# Side-chain choices in a minibinder for peptidyl-tRNA hydrolase

The target is peptidyl-tRNA hydrolase.

Target sequence: MGIRSFIHRLTAPPIKEHVPAGNYKLAIVVNNALKMKKGKIAAQVGHGAVSATLASSPALLDAWFSSGQAKICLKGDSDEHLLELKKKAEQSGLPAVKIRDAGRTQIPAGSLTIVAIGPALKEDLETITGDLKLL

Starting binder: EEVFEVTSDRAKFYAQLAYDTAKDYFSDMDEEDSVIFKFIDKNGNPTVYKISFKDGEWSLKRIK

Folding the sequences together gives this model.
């Protein structure tokens, strides 16, 4: 058990609901049109992972941990593409969050940098993001 | 920059998640590209973590 899993088990809220058994993943879609450098992308995917997991129920988080905590970073084509993916995810009942940058460096303030979808079943994520290329 | 409302003990979980995500997908970053994660509990007490890359090494530090 890794340090992240250990801290999760010690500090997680009680689980009050159940979710389907299966292989859960977290998809993090990066806006490739922004041409961010590595450090900025690393920061933004970190924000995406945190935001998505904070928005998730304790049951979803535990299912994702039991599935090995997989994170899949993917390339999105534009602001519009990321927003379409978020909308499709929500219409399919999947959790989804977006990250807008504060505008400190490299890109304009309020730029849409990330859409994160999940944690959710691998199969459900593939219906939304299956065609996207890996980061 | 973005502030997350959680207990300080739970903040460590999220900071570690952000760190692991960055480290899993990148071999390096510029030292100027450090990342700050701020967490605030229900009483307004902050917990702040910094993710950085320096001298070929990733680090995660609590700075407040």
């Amino acid at each position: 058990m890794g340090i992240r899993s250990f801290i999760h088990r010690l500090t997680a809220p009680p689980i009050k609901e159940h979710v389907p058994a299966g292989n859960y993943k977290l998809a993090i879609v990066v806006n490739n049109a922004l041409k961010m450098k590595k450090g900025k992308i690393a920061a933004q995917v970190g924000h995406g992972a945190v935001s998505a997991t904070l928005a998730s129920s304790p049951a979803l988080l535990d299912a994702w941990f039991s599935s090995g905590q997989a994170k899949i970073c993917l390339k999105g084509d534009s602001d519009e593409h990321l927003l379409e993916l978020k909308k499709k995810a929500e219409q399919s009942g999947l959790p989804a969050v977006k990250i807008r940058d504060a505008g400190r460096t490299q890109i304009p303030a309020g730029s849409l940098t990330i859409v994160a979808i999940g944690p959710a079943l691998k199969e459900d994520l593939e219906t939304i993001t299956g065609d996207l290329k890996l980061l | 920059e973005e502030v997350f409302e959680v207990t300080s003990d739970r903040a460590k979980f999220y900071a570690q998640l952000a760190y692991d995500t960055a480290k899993d997908y990148f071999s390096d970053m510029d030292e100027e590209d450090s990342v700050i994660f701020k967490f605030i509990d229900k009483n307004g007490n902050p917990t702040v973590y910094k993710i950085s890359f320096k001298d070929g090494e990733w680090s995660l530090k609590r700075i407040k």

All structures and effects described here are predictions from a structural model, plausible but untested by experiment.

## 1. V6F

The predicted effect of V6F on binding is strongly favorable. On the binder's first strand, valine only grazes target L54, whereas phenylalanine lies against target H47, V50 and L54. The larger ring probably covers this mostly nonpolar helical surface more fully.

The pose also shifts. Binder F4 moves from target V50 and L54 to A43 and H47, and binder E2 gains a salt bridge to target K40, so the benefit may extend beyond the new ring. This mutant becomes the current lead.

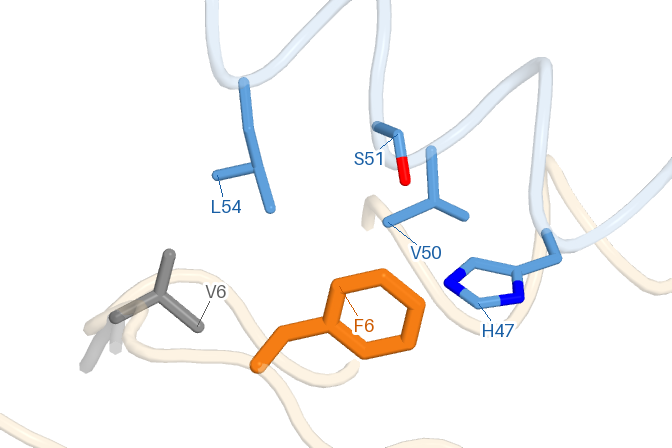
V6F beside target H47, V50, S51 and L54, with the old side chain gray, the new one orange and target residues blue. In every panel, a dashed line is a polar contact in that particular model; the text follows the consensus of the predictions, so the two can differ.

## 2. F4Q

Carrying F4Q, the binder is predicted to interact far more weakly than the current lead does. The phenylalanine, also on the first strand, rests against target A43 and H47. With glutamine, the binder cannot be placed reliably, so its new contacts are unknown. A flexible, polar amide is presumably a poor substitute for a broad hydrophobic ring. F4 stays.

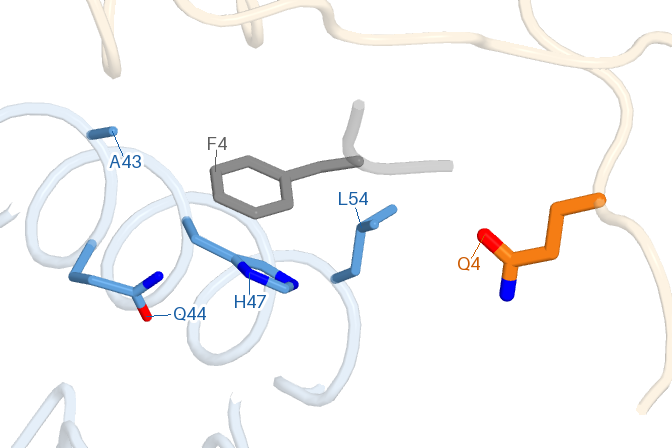
F4Q with target A43, Q44, H47 and L54.

## 3. L17D

L17D appears highly detrimental to predicted binding. Leucine projects from the binder's helix into a patch formed by target A49, T53 and W64. Aspartate trades that packing for a hydrogen bond to target Q69, while binder D20 gains a salt bridge to target R4. These polar gains probably cannot repay the lost packing and the cost of drawing a charge out of water. L17 is retained.

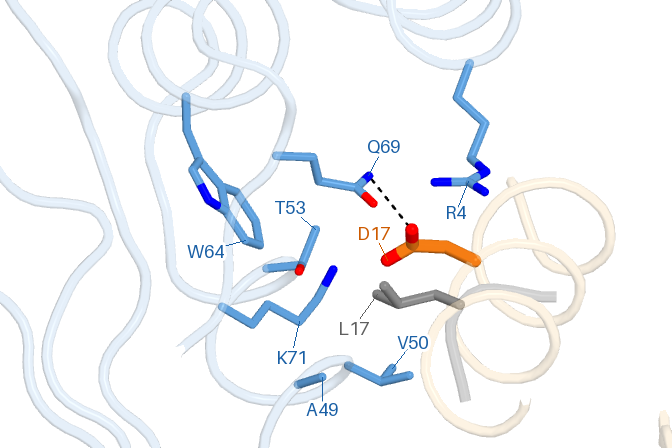
L17D among target A49, T53, W64 and Q69.

## 4. E2W

The computed effect of E2W on binding is unfavorable. Near the binder's N-terminus, glutamate forms a salt bridge with target K40 and a hydrogen bond with T105, although it also lies near the like charge of target D101. Tryptophan instead leans against target G39, K40, A43 and T105. A long acidic side chain seems to suit this site better than added bulk, and E2 stays.

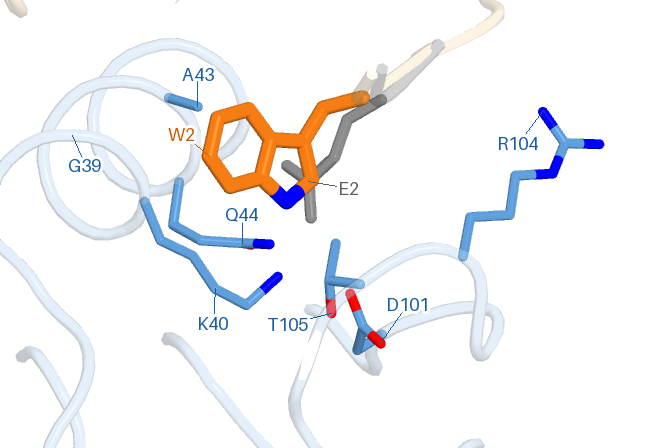
E2W near target G39, K40, A43, D101 and T105.

## 5. T7N

With T7N, the modelled interaction roughly matches that of the current lead. At this position on the binder's first strand, threonine and asparagine both merely brush target L54, so there is probably little to gain or lose. The mutation is not carried forward.

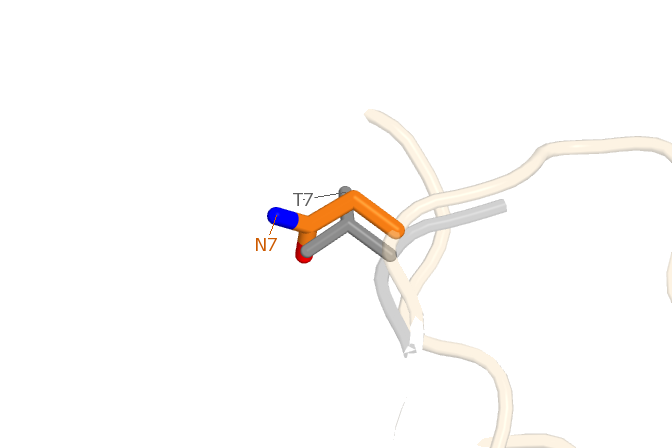
T7N, with no target residue near enough to be drawn.

## 6. A18V

A18V appears inconsequential for predicted binding. Both side chains sit on the binder's helix against target G46, whose lack of a side chain lets the helices approach closely. With valine, binder F26 gains contact with target V45, while binder L17 and T21 lose target T53 and V45, respectively. These adjustments may cancel out. The current lead keeps alanine.

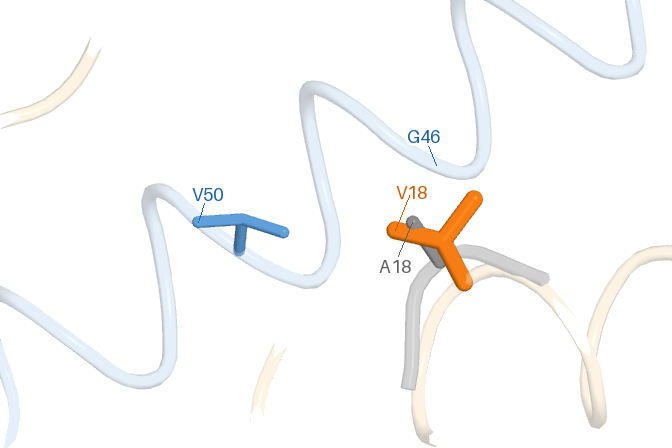
A18V opposite target G46 and V50.

## 7. S8I and V35I

Together, S8I and V35I have a strongly unfavorable effect on computed binding. On the binder's first strand, I8 settles against target L54, which serine hardly reaches. On the second, I35 keeps valine's contact with target A43 and adds A42.

These added contacts do not explain the decline. Elsewhere, binder A22 loses target A42, and binder Y25 loses its hydrogen bond to the backbone of target C73, so the extra bulk may disturb the fit. Neither mutation can be blamed alone, and both are dropped.

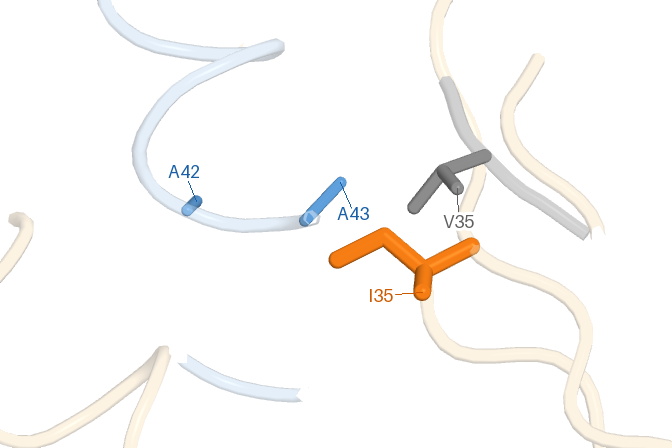
V35I beside target A42 and A43.

## 8. E1Q and E2D

Carrying E1Q and E2D, the binder is expected to hold the target far more weakly than the current lead does. Binder E1 only skims target R104, while E2 engages target K40 and T105. The mutant has no dependable pose. Aspartate keeps the charge but is one methylene shorter and may fall short of K40, though the charge removed by E1Q could also matter. Both glutamates stay.

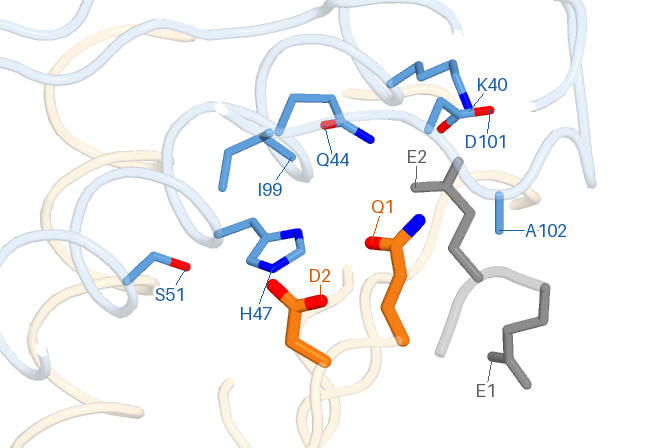
E1Q and E2D with target K40, Q44, H47 and D101.

## 9. Y14L

Y14L appears very harmful to modelled binding. From the binder's helix, tyrosine spans target V50, T53 and L54, but leucine reaches only T53. The pose shifts, and binder E2 loses its links to target K40 and T105. The broad ring may therefore help set the orientation of the whole binder. Y14 is kept.

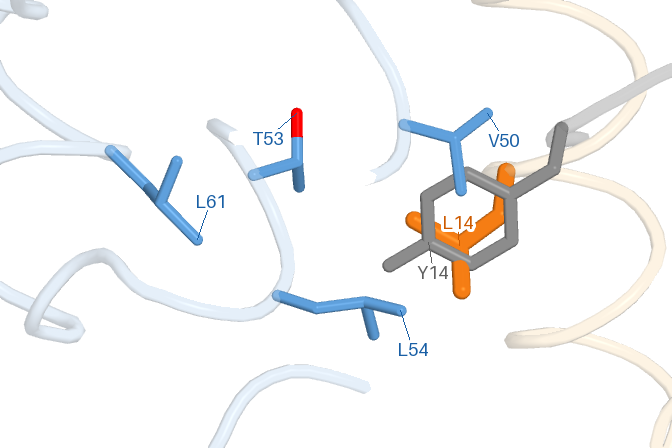
Y14L facing target V50, T53, L54 and L61.

## 10. F4L

For F4L, the predicted effect on binding is unfavorable. Leucine preserves the first strand's contact with target H47 but gives up A43, and binder F37 loses target V50. Taken with F4Q, this suggests that hydrophobicity supplies part of what the position needs and the ring's size and shape supply more. The current lead is unchanged.

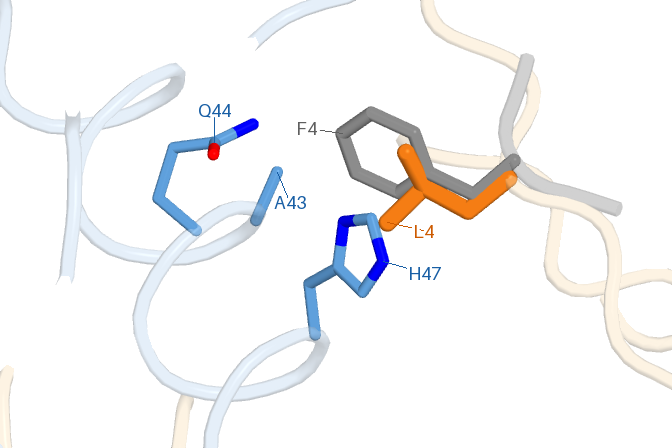
F4L next to target A43, Q44 and H47.

## 11. Y14I

With Y14I, the computed interaction is far weaker than that of the current lead. The mutation removes the helix's tyrosine from target V50, T53 and L54, and no trustworthy pose emerges. Since leucine also fares poorly, a smaller aliphatic group seems unable to replace this ring. Tyrosine stays.

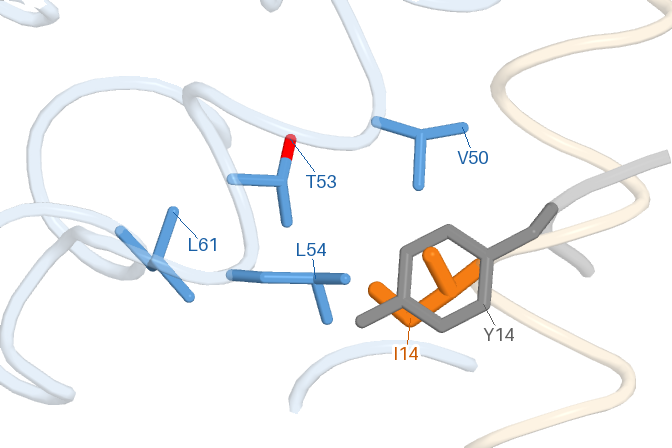
Y14I with target V50, T53, L54 and L61.

## 12. F13L

F13L appears to make little difference to predicted binding. On the binder's helix, phenylalanine touches target F65. Leucine keeps that contact and adds target R4, I7 and H8, while binder R10 gains hydrogen bonds to target H8 and T11. The added partners all lie near the target's N-terminus, which may contribute little. The mutation is not adopted.

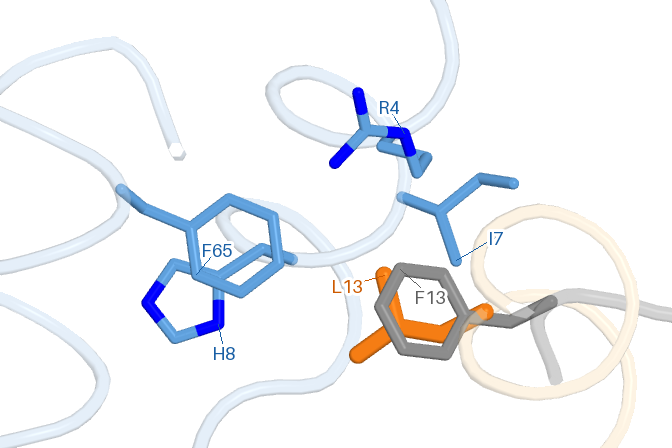
F13L among target R4, I7, H8 and F65.

## 13. A18R

The modelled effect of A18R on binding is strongly unfavorable. Alanine fits closely against target G46, whereas arginine leaves the binder's placement uncertain. The gap between the helices tolerates valine but probably has no room for a long, charged side chain. A18 remains.

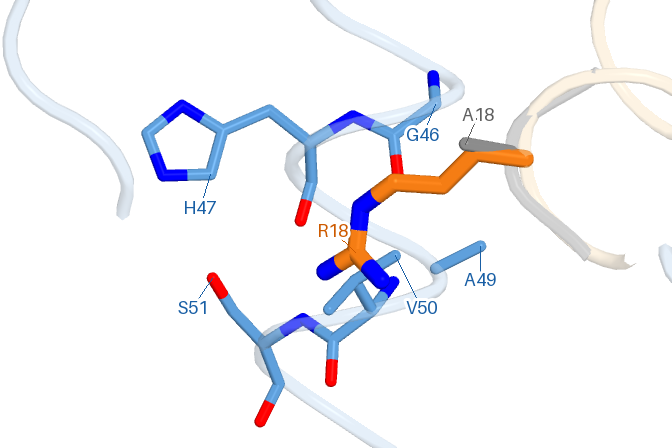
A18R with target G46, H47, A49 and V50.

## 14. V3Y

Carrying V3Y, the binder forms a much weaker predicted interaction than the current lead. This first-strand valine makes only glancing contact with target R104, and tyrosine finds no consistent partner. Binder F37 also loses target V50, but the contacts do not account for so large a drop. V3 stays.

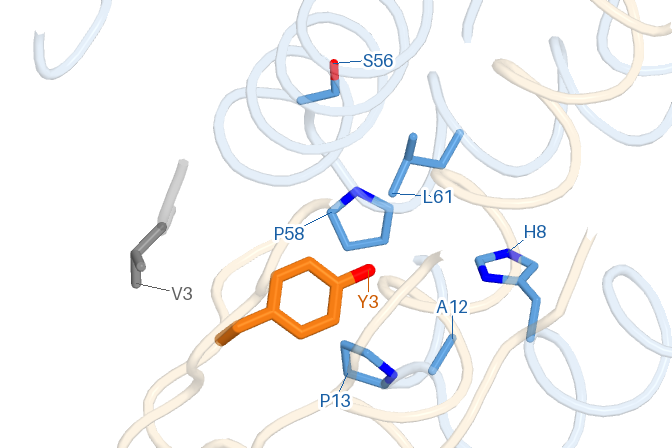
V3Y with target H8, A12, P13, S56, P58 and L61.

## 15. L17I and Y25I

The pair L17I and Y25I appears beneficial to predicted binding. Both lie on the binder's helix. I17 retains leucine's contacts with target A49, T53 and W64 and adds F65. I25 gives up tyrosine's hydrogen bonds to the backbone of target K71 and C73, but stays against C73 and gains V45.

Better nonpolar packing may outweigh the lost hydrogen bonds, although neither mutation is tested alone. The double mutant becomes the current lead.

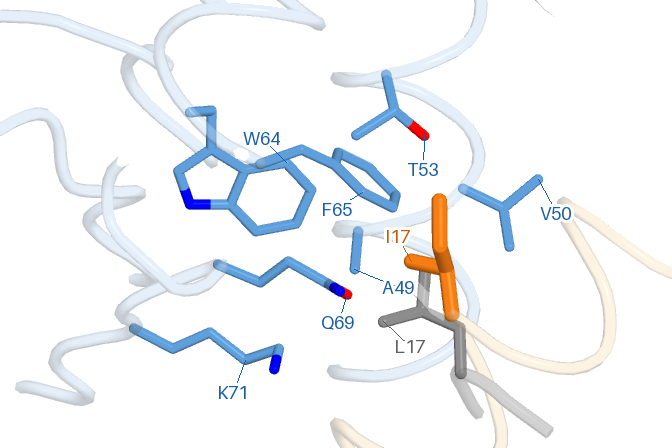
L17I among target A49, T53, W64 and F65.

## 16. D33F

The computed effect of D33F on binding is favorable. On the binder's second strand, aspartate touches target G39, while phenylalanine covers both G39 and A42. In the adjoining binder loop, D30 gains a salt bridge to target K38 and E31 a hydrogen bond to its backbone, although binder M29 and W58 lose target G39 and A42, respectively. A ring probably suits this surface of small, uncharged residues better than a carboxylate does, and the loop's new contacts may help. D33F is carried forward.

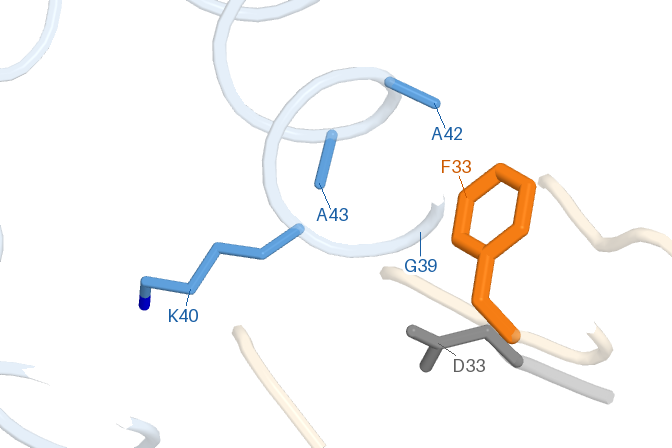
D33F beside target G39, K40, A42 and A43.

## What this target wants from a binder

The best design in the series combines V6F, L17I, Y25I and D33F, and is predicted to bind far better than the start.

Final binder: EEVFEFTSDRAKFYAQIAYDTAKDIFSDMDEEFSVIFKFIDKNGNPTVYKISFKDGEWSLKRIK

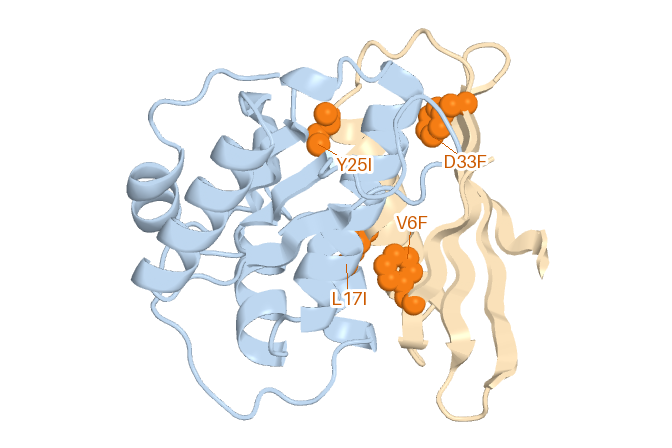
The final complex, with the target pale blue, the binder pale orange and the side chains changed from the start as orange spheres.

The predictions favor broad nonpolar coverage of the target's helical surface from G39 to L54. On the binder's strands, that means aromatic rings at positions 4, 6 and 33, alongside F37, which is never varied. On the binder's helix, they favor tyrosine at 14, a small residue at 18 opposite target G46, and the isoleucine pair at 17 and 25, facing target W64 and V45, respectively.

Around this core, binder E2, D24 and D30 pair with target K40, K71 and K38, respectively. Only E2 among them is varied, and there the predictions prefer glutamate. Binder positions 7 and 13 tolerate the substitutions tried.

The predictions disfavor replacing the rings at binder positions 4 and 14 with smaller side chains, placing a charge at 17 or 18, putting tyrosine at 3, or enlarging 8 and 35 together. Added contacts alone do not ensure better predicted binding: each side chain must suit the size and polarity of the surface it meets.